The target was a bacterial 3-oxoacyl-ACP reductase.

Target sequence: MTPDTSAHLSKKIILVTGGSSGIGRATALRLAQAGAHVIASGRDEGRLAALARELGGRGECLHGDVAEPAEIARLMSEVTSRHGLLDGLVVNAGLSNAPAIDDLDIARYDRLMDVNVKGAVFTLVHALPLLAEGASVVFVGSVAGRKGQPGDALYAGSKGFIRAFARNLGTSPDLMARRIRVNVVSPGPIETPLTEAAVAVPEIRSYVENMIPMGHWGQADEVAEAIAFLLSSAASFTTGAELTVDGGMAHV

Starting minibinder sequence: SEKRIYIIEIEDPVPGGGKRQIVIVIRGDDVTIFALQEGLLLQASYNLADVPNAPDGRVLTHEEKIEAVVDEFLDRFDKQLARERARR

Predicted structure:
Amino acid sequence: MTPDTSAHLSKKIILVTGGSSGIGRATALRLAQAGAHVIASGRDEGRLAALARELGGRGECLHGDVAEPAEIARLMSEVTSRHGLLDGLVVNAGLSNAPAIDDLDIARYDRLMDVNVKGAVFTLVHALPLLAEGASVVFVGSVAGRKGQPGDALYAGSKGFIRAFARNLGTSPDLMARRIRVNVVSPGPIETPLTEAAVAVPEIRSYVENMIPMGHWGQADEVAEAIAFLLSSAASFTTGAELTVDGGMAHV
Amino acid sequence: SEKRIYIIEIEDPVPGGGKRQIVIVIRGDDVTIFALQEGLLLQASYNLADVPNAPDGRVLTHEEKIEAVVDEFLDRFDKQLARERARR
């Protein structure tokens, strides 16, 4: 067990996109527990309301569909109005799959790219004026962006874009002059309430145990912990990096 | 908070095809589907809010949206399985 890095997030203002479920939700809660004031955004009003109640006075939730550039701009304007500057940004909103190439049409292509690529890019673009000196940005990638899987070309490509984009930013002279760090966390298979039933099926469990070197799915909290580290001053000499949280899956 | 879980086992009529294990988990608008057959595992997650209306503009019901994403997933799985079989 590493020491809790939560002392380094006290009083920081951090925005998490895609914060209403999965890794984003786990991240919002972990950062709040670490003393940050968390702003979580997403599309699902019911889940956002539930998260806001759970955060209590430690954070808030705002609606924002990253597929819509005007909504991103409005979200950032609202953040500015309420809080001024951001000390951290977690770019997590994304779709988790895409059609295979032979099933692809322009509408499905546009939907994936509008969220996973354009949405991520313009989340950063609109956030840049709000980032405080010394801020930290974390993009949530995927092992798919490193290790190609047959039939997953478009999704993997979108996550490969994130890797390259974030790496270039993380060493950019303009951002370095502002002491802004940019890093990627790339999860492997992560257990969620939606995957529990599948893991209970013996054949699926055995298959997954053989595919992942550590022999099991990761937990959303384990990804959140890596994100919290990269947002904190404990990672002050880390920029342009990619941290895999994948049980070793990317290298086998 | 309410989940619906379907665990389905189908015998493949093709000799030597084995069994197909399918798990469908639904929570509100989130649907996650797994299928495993002949060493091929496919997993996909869908948000039903992203399912388009019917071609005539009619708004699909929640159940119709579930059927749409399940059909799309199984079509992907069948195509991928056919590719794996062709390599043999």

All structures and binding outcomes described here were predicted by computation rather than measured.

## Variant 1: R76D

The binder with R to D at position 76 was predicted to outbind the starting sequence by a wide margin. On the binder's helix, R76 had only grazed target N97, A98 and D103. D76 rested against target P99 and A100, hydrogen-bonded to the A100 backbone and formed a salt bridge with target R108. A short acid probably suited this spot because it could pair with that arginine. This variant became the parent sequence, the base for further changes.

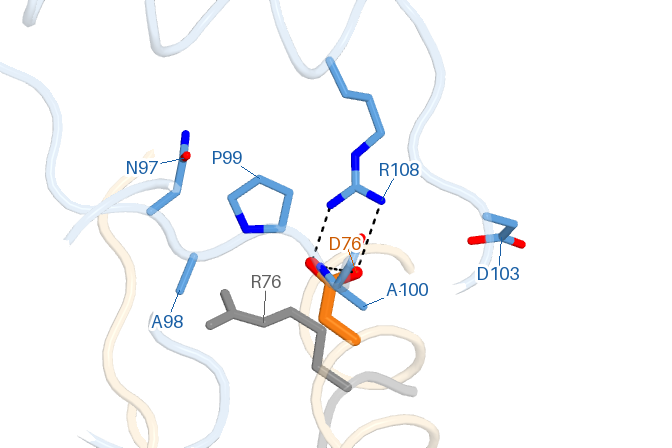
R to D at position 76 near target P99, A100 and R108, with the old side chain gray, the new one orange and target residues blue. The close-ups each come from a single predicted structure, whose polar contacts are dashed; the text goes by what most predictions agree on, which may be fewer bonds.

## Variant 2: V23W and Q43R

Carrying V to W at position 23 and Q to R at position 43, the binder was expected to be far weaker than the parent sequence. V23, on binder strand 2, had fitted against target A197, A198 and V201, while Q43, on strand 4, had skimmed target S96, A98 and T195. The variant could not be placed reliably on the target. Tryptophan may have been too bulky, but neither change was tested alone, and both were dropped.

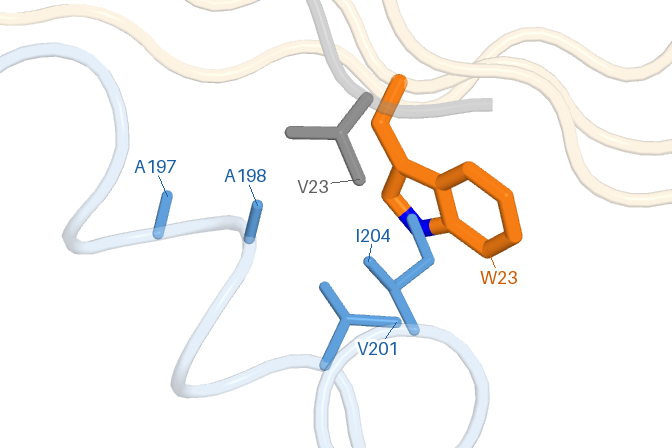
V to W at position 23, with target A197, A198, V201 and I204.

## Variant 3: D76N

Modelling D to N at position 76 suggested much poorer binding, so D76 stayed. Asparagine still touched target A100 but lost the hydrogen bond to its backbone, the contact with target P99 and the salt bridge to target R108. Binder R27, L42 and S45 also lost contacts. Because asparagine is nearly the size of aspartate but neutral, the comparison pointed to a need for negative charge.

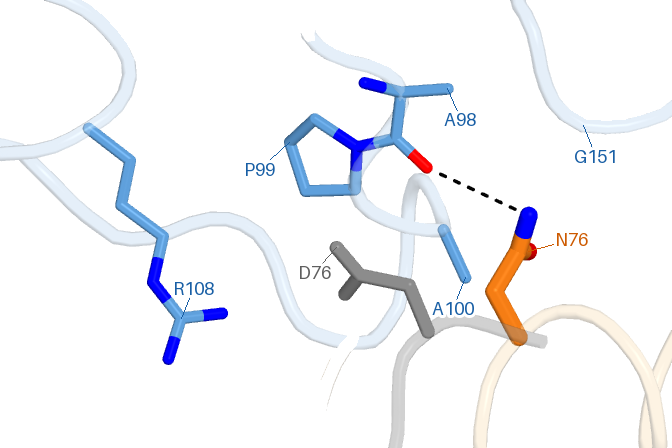
D to N at position 76, with target P99, A100 and R108.

## Variant 4: V23W and E72W

The binder with V to W at position 23 and E to W at position 72 was predicted to fall far short of the parent sequence and was set aside. No dependable bound structure emerged. The changes removed the compact valine facing target A197, A198 and V201, along with a helix glutamate that had formed salt bridges to target R108 and R111. Crowding, lost charge pairing or both could have been responsible.

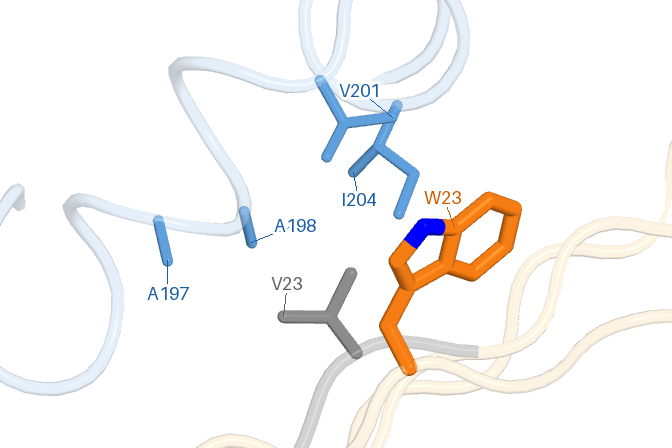
V to W at position 23, beside target A197, A198, V201 and I204.

## Variant 5: L41V

With L to V at position 41, the binder was computed to be much weaker than the parent sequence, which kept its leucine. L41, on binder strand 4, had leaned on target Y207, whereas the valine variant had no trustworthy placement. Valine is shorter and branches closer to the backbone, so it may have failed to reach the aromatic ring.

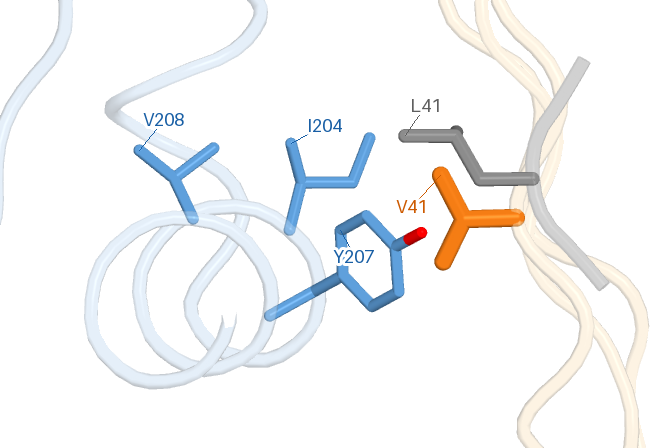
L to V at position 41, with target I204, Y207 and V208.

## Variant 6: F34Q

The prediction for F to Q at position 34 suggested essentially unchanged binding. F34, on binder strand 3, had touched target T195 and A198; glutamine retained only A198. Elsewhere, binder Q21 and R27 gained contacts with the target while K79 and R83 lost some. The aromatic ring appeared dispensable, but without a gain the parent sequence kept F34.

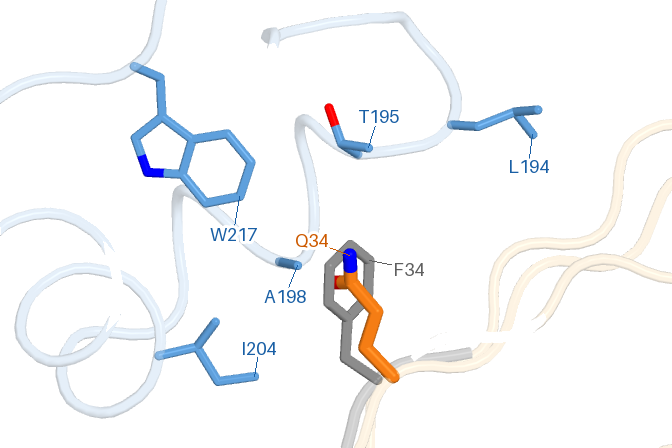
F to Q at position 34, with target T195, A198 and W217.

## Variant 7: Q21I

The binder with Q to I at position 21 was predicted to outbind the parent sequence. On binder strand 2, glutamine had lain against target E203, and isoleucine reached target V201 as well. A branched hydrocarbon plausibly covered that valine better than a polar amide could. Binder K19 also gained a salt bridge to target E203, and binder L41 met target I204. I21 was carried forward.

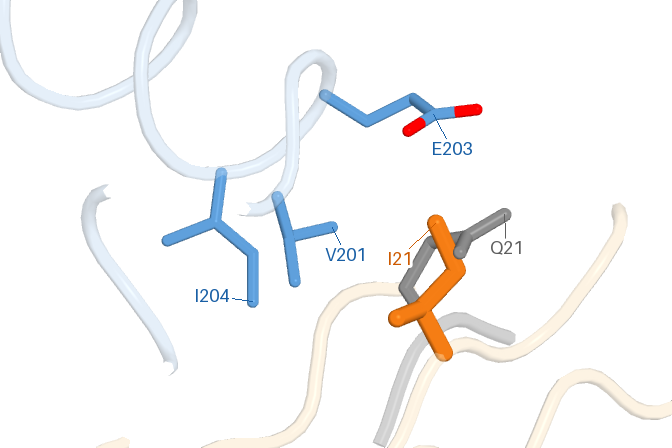
Q to I at position 21, with target V201, E203 and I204.

## Variant 8: R27I

Carrying R to I at position 27, the binder was expected to bind about as well as the parent sequence. This strand 2 position kept its backbone hydrogen bond to target R47. Isoleucine removed a close approach of two positive charges and traded side-chain contact with R47 for contact with target P193 and L194. The seemingly tidier chemistry brought no clear benefit, and R27 remained.

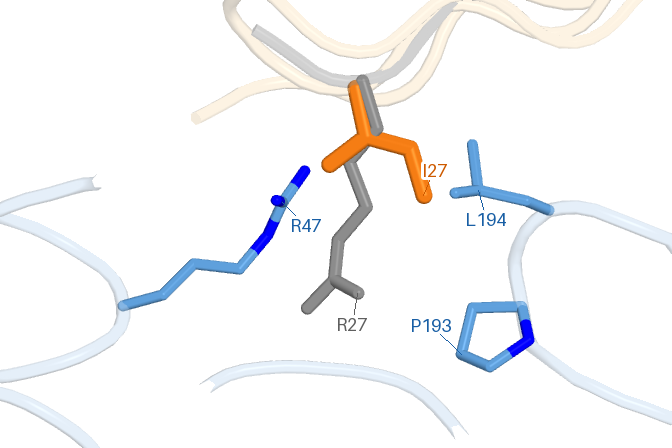
R to I at position 27, with target R47, P193 and L194.

## Variant 9: D30Y and L40I

Modelling D to Y at position 30 with L to I at position 40 suggested poorer binding. On binder strand 3, tyrosine touched target D44 and R47 and hydrogen-bonded to D44, but gave up aspartate's salt bridge to R47 and contact with target L194. On strand 4, L40 had brushed target P150, while isoleucine made no lasting contact. The backbone pairing of binder S45 with target S96 also disappeared. Either change could have caused the decline, and neither was kept.

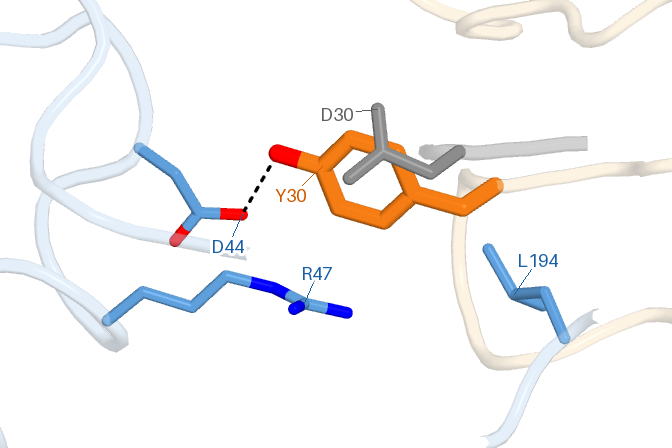
D to Y at position 30, with target D44, R47 and L194.

## Variant 10: D30W and L41W

The binder with D to W at position 30 and L to W at position 41 matched the parent sequence in predicted binding and was not adopted. W30 lay against target L95, abandoning the salt bridge to target R47. W41 preserved leucine's contacts with target I204 and Y207, adding V208 and a backbone hydrogen bond to target Q149. Position 41 seemed to have room for a larger side chain, though a gain at one site may have masked a loss at the other.

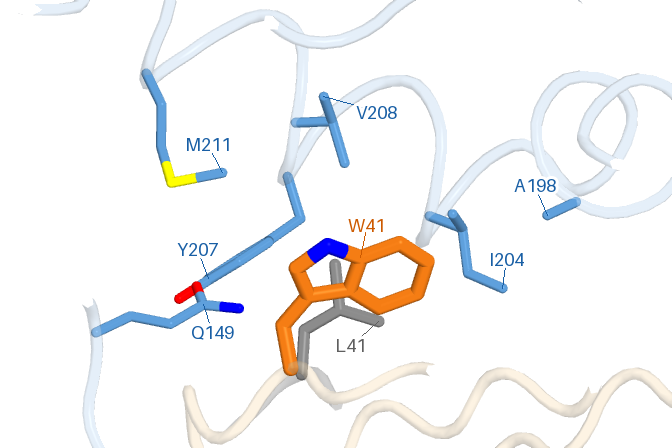
L to W at position 41, with target Q149, I204, Y207 and V208.

## Variant 11: E72Y and D75I

With E to Y at position 72 and D to I at position 75, the binder was expected to be far weaker than the parent sequence, and both helix changes were discarded. Tyrosine scarcely reached target R108, and glutamate's salt bridges to target R108 and R111 vanished. Isoleucine removed an acid from beside target D103 but found no stable partner. The lost salt bridges were the likelier cause, although no variant isolated them.

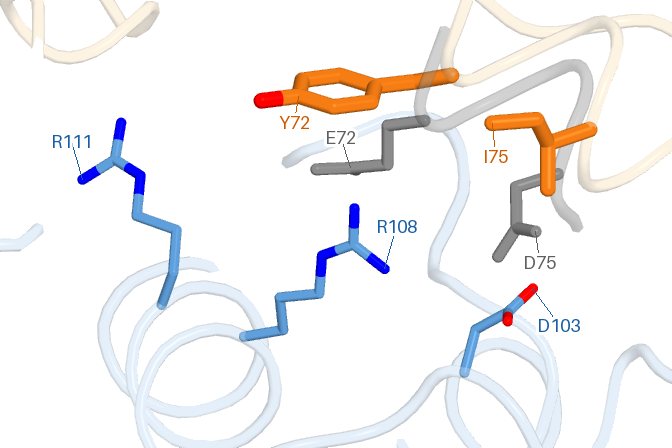
E to Y at position 72 and D to I at position 75, with target D103, R108 and R111.

## Variant 12: V25T and D50Y

Calculations on V to T at position 25 with D to Y at position 50 suggested better binding. On binder strand 2, threonine touched target L194 as valine had. In a binder loop, Y50 exchanged aspartate's salt bridge to target R43 for a hydrogen bond to target D65 and packing against D65, A67, L95, R111 and V115. A ring tipped with a hydroxyl plausibly suited this partly nonpolar, partly charged patch. The gain belonged to the pair, however, and both entered the parent sequence.

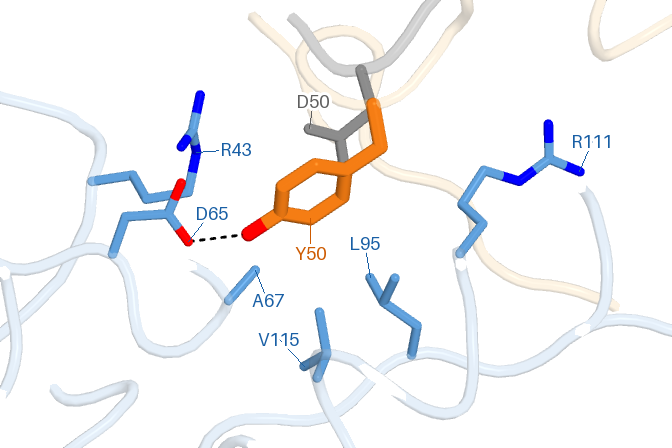
D to Y at position 50, with target R43, D65, A67, L95, R111 and V115.

## Variant 13: T32E

The binder with T to E at position 32 was predicted to match the parent sequence. T32, on binder strand 3, had rested on target L194. The longer glutamate also reached target T195 but formed no salt bridge, which may explain why its charge added nothing. T32 was retained.

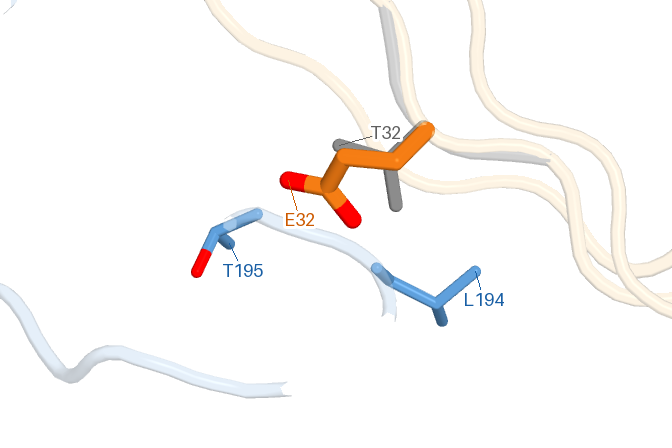
T to E at position 32, with target L194 and T195.

## Variant 14: I5V

Carrying I to V at position 5, the binder was computed to bind much like the parent sequence. Both side chains reached target A197 from binder strand 1, so isoleucine's extra carbon seemed unnecessary. Binder K3 lost its hydrogen bond to the backbone of target P193 at no evident cost. I5 stayed.

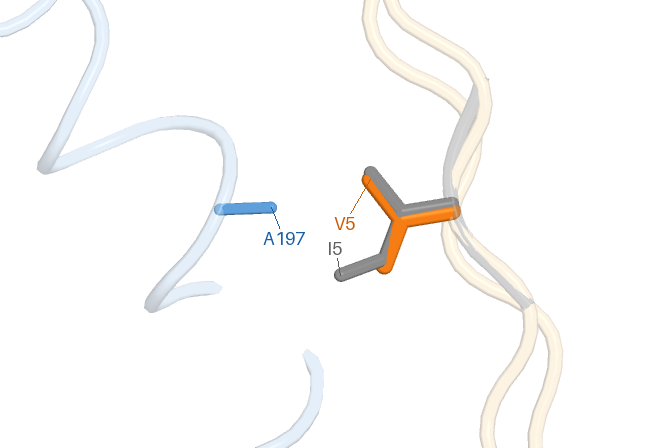
I to V at position 5, with target A197.

## Variant 15: I21H and V23F

Modelling I to H at position 21 with V to F at position 23 suggested far poorer binding, and neither change was kept. Histidine hydrogen-bonded to target E203 but no longer covered target V201. Phenylalanine kept target A198 and swapped A197 for V201 and I204. Despite some new contacts elsewhere, binder I7 lost target V201 and binder K19 lost its salt bridge to target E203. Every variant with an aromatic residue at position 23 had fared badly, consistent with crowding, but each carried a second change.

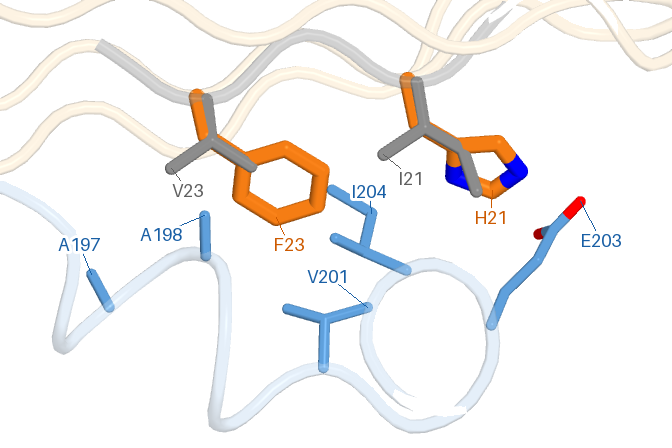
V to F at position 23 and I to H at position 21, with target A197, A198, V201, E203 and I204.

## Variant 16: T32M

The binder with T to M at position 32 was level with the parent sequence in predicted binding. Methionine, like threonine, contacted only target L194. Its longer, more hydrophobic side chain apparently found little else to cover, and it was not adopted.

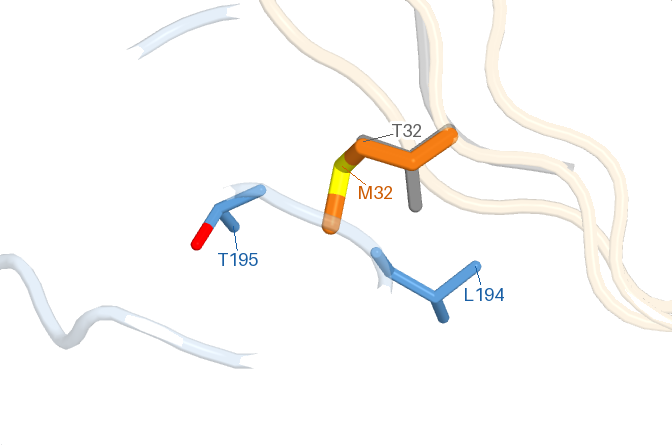
T to M at position 32, with target L194 and T195.

## Variant 17: S45H

With S to H at position 45, the binder was expected to be about as strong as the parent sequence, so serine stayed. On binder strand 4, histidine replaced serine's side-chain hydrogen bonds to target S96 with packing against target L95 and L194. The backbone pairing with S96 survived, which probably helped the position tolerate the exchange.

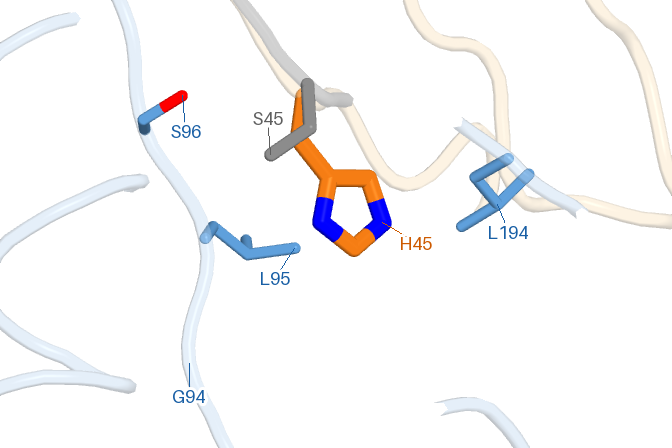
S to H at position 45, with target L95, S96 and L194.

## Variant 18: T32I

The prediction for T to I at position 32 suggested little difference in binding, and threonine remained. Isoleucine sat against target L194, as threonine, glutamate and methionine had. That contact seemed largely indifferent to side-chain polarity.

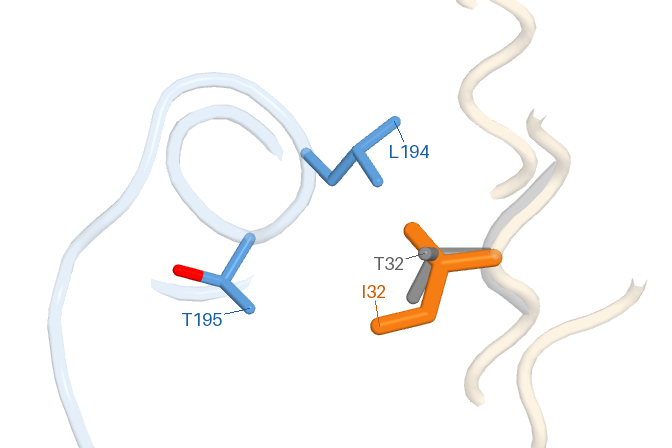
T to I at position 32, with target L194 and T195.

## The final design and what the predictions favored

Variant 12 was the best overall and was predicted to bind far better than the start. It carried R to D at position 76, Q to I at position 21, V to T at position 25 and D to Y at position 50.

Final sequence: SEKRIYIIEIEDPVPGGGKRIIVITIRGDDVTIFALQEGLLLQASYNLAYVPNAPDGRVLTHEEKIEAVVDEFLDDFDKQLARERARR

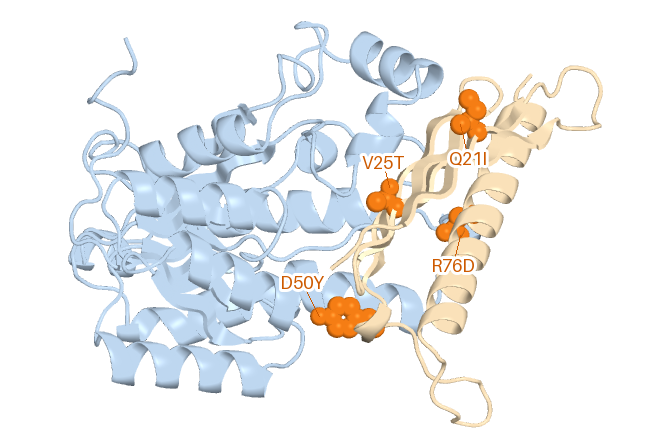
The whole final complex, with the target pale blue, the binder pale orange and side chains that differ from the start as orange spheres.

On the binder's helix, the predictions favored complementary charge. The clearest case was aspartate at position 76, facing target R108, where arginine and asparagine both did far worse. Binder E72 paired with target R108 and R111, while binder K79 and R83, never varied, paired with target D103 and D102.

On the binder's sheet, they favored hydrophobic side chains sized to the target surface from A197 to Y207: isoleucine at position 21, a compact valine at 23 and at least leucine's reach at 41. Backbone pairing joined binder position 45 to target S96, and tyrosine at binder position 50, favored together with T25, covered the target patch around D65 and L95. Binder positions 5, 27, 32, 34 and 45 tolerated the changes tried.

The predictions argued against removing the acid at binder position 76 or shortening position 41 to valine. Less certainly, because the changes came in pairs, they argued against aromatic residues at binder positions 23 and 72.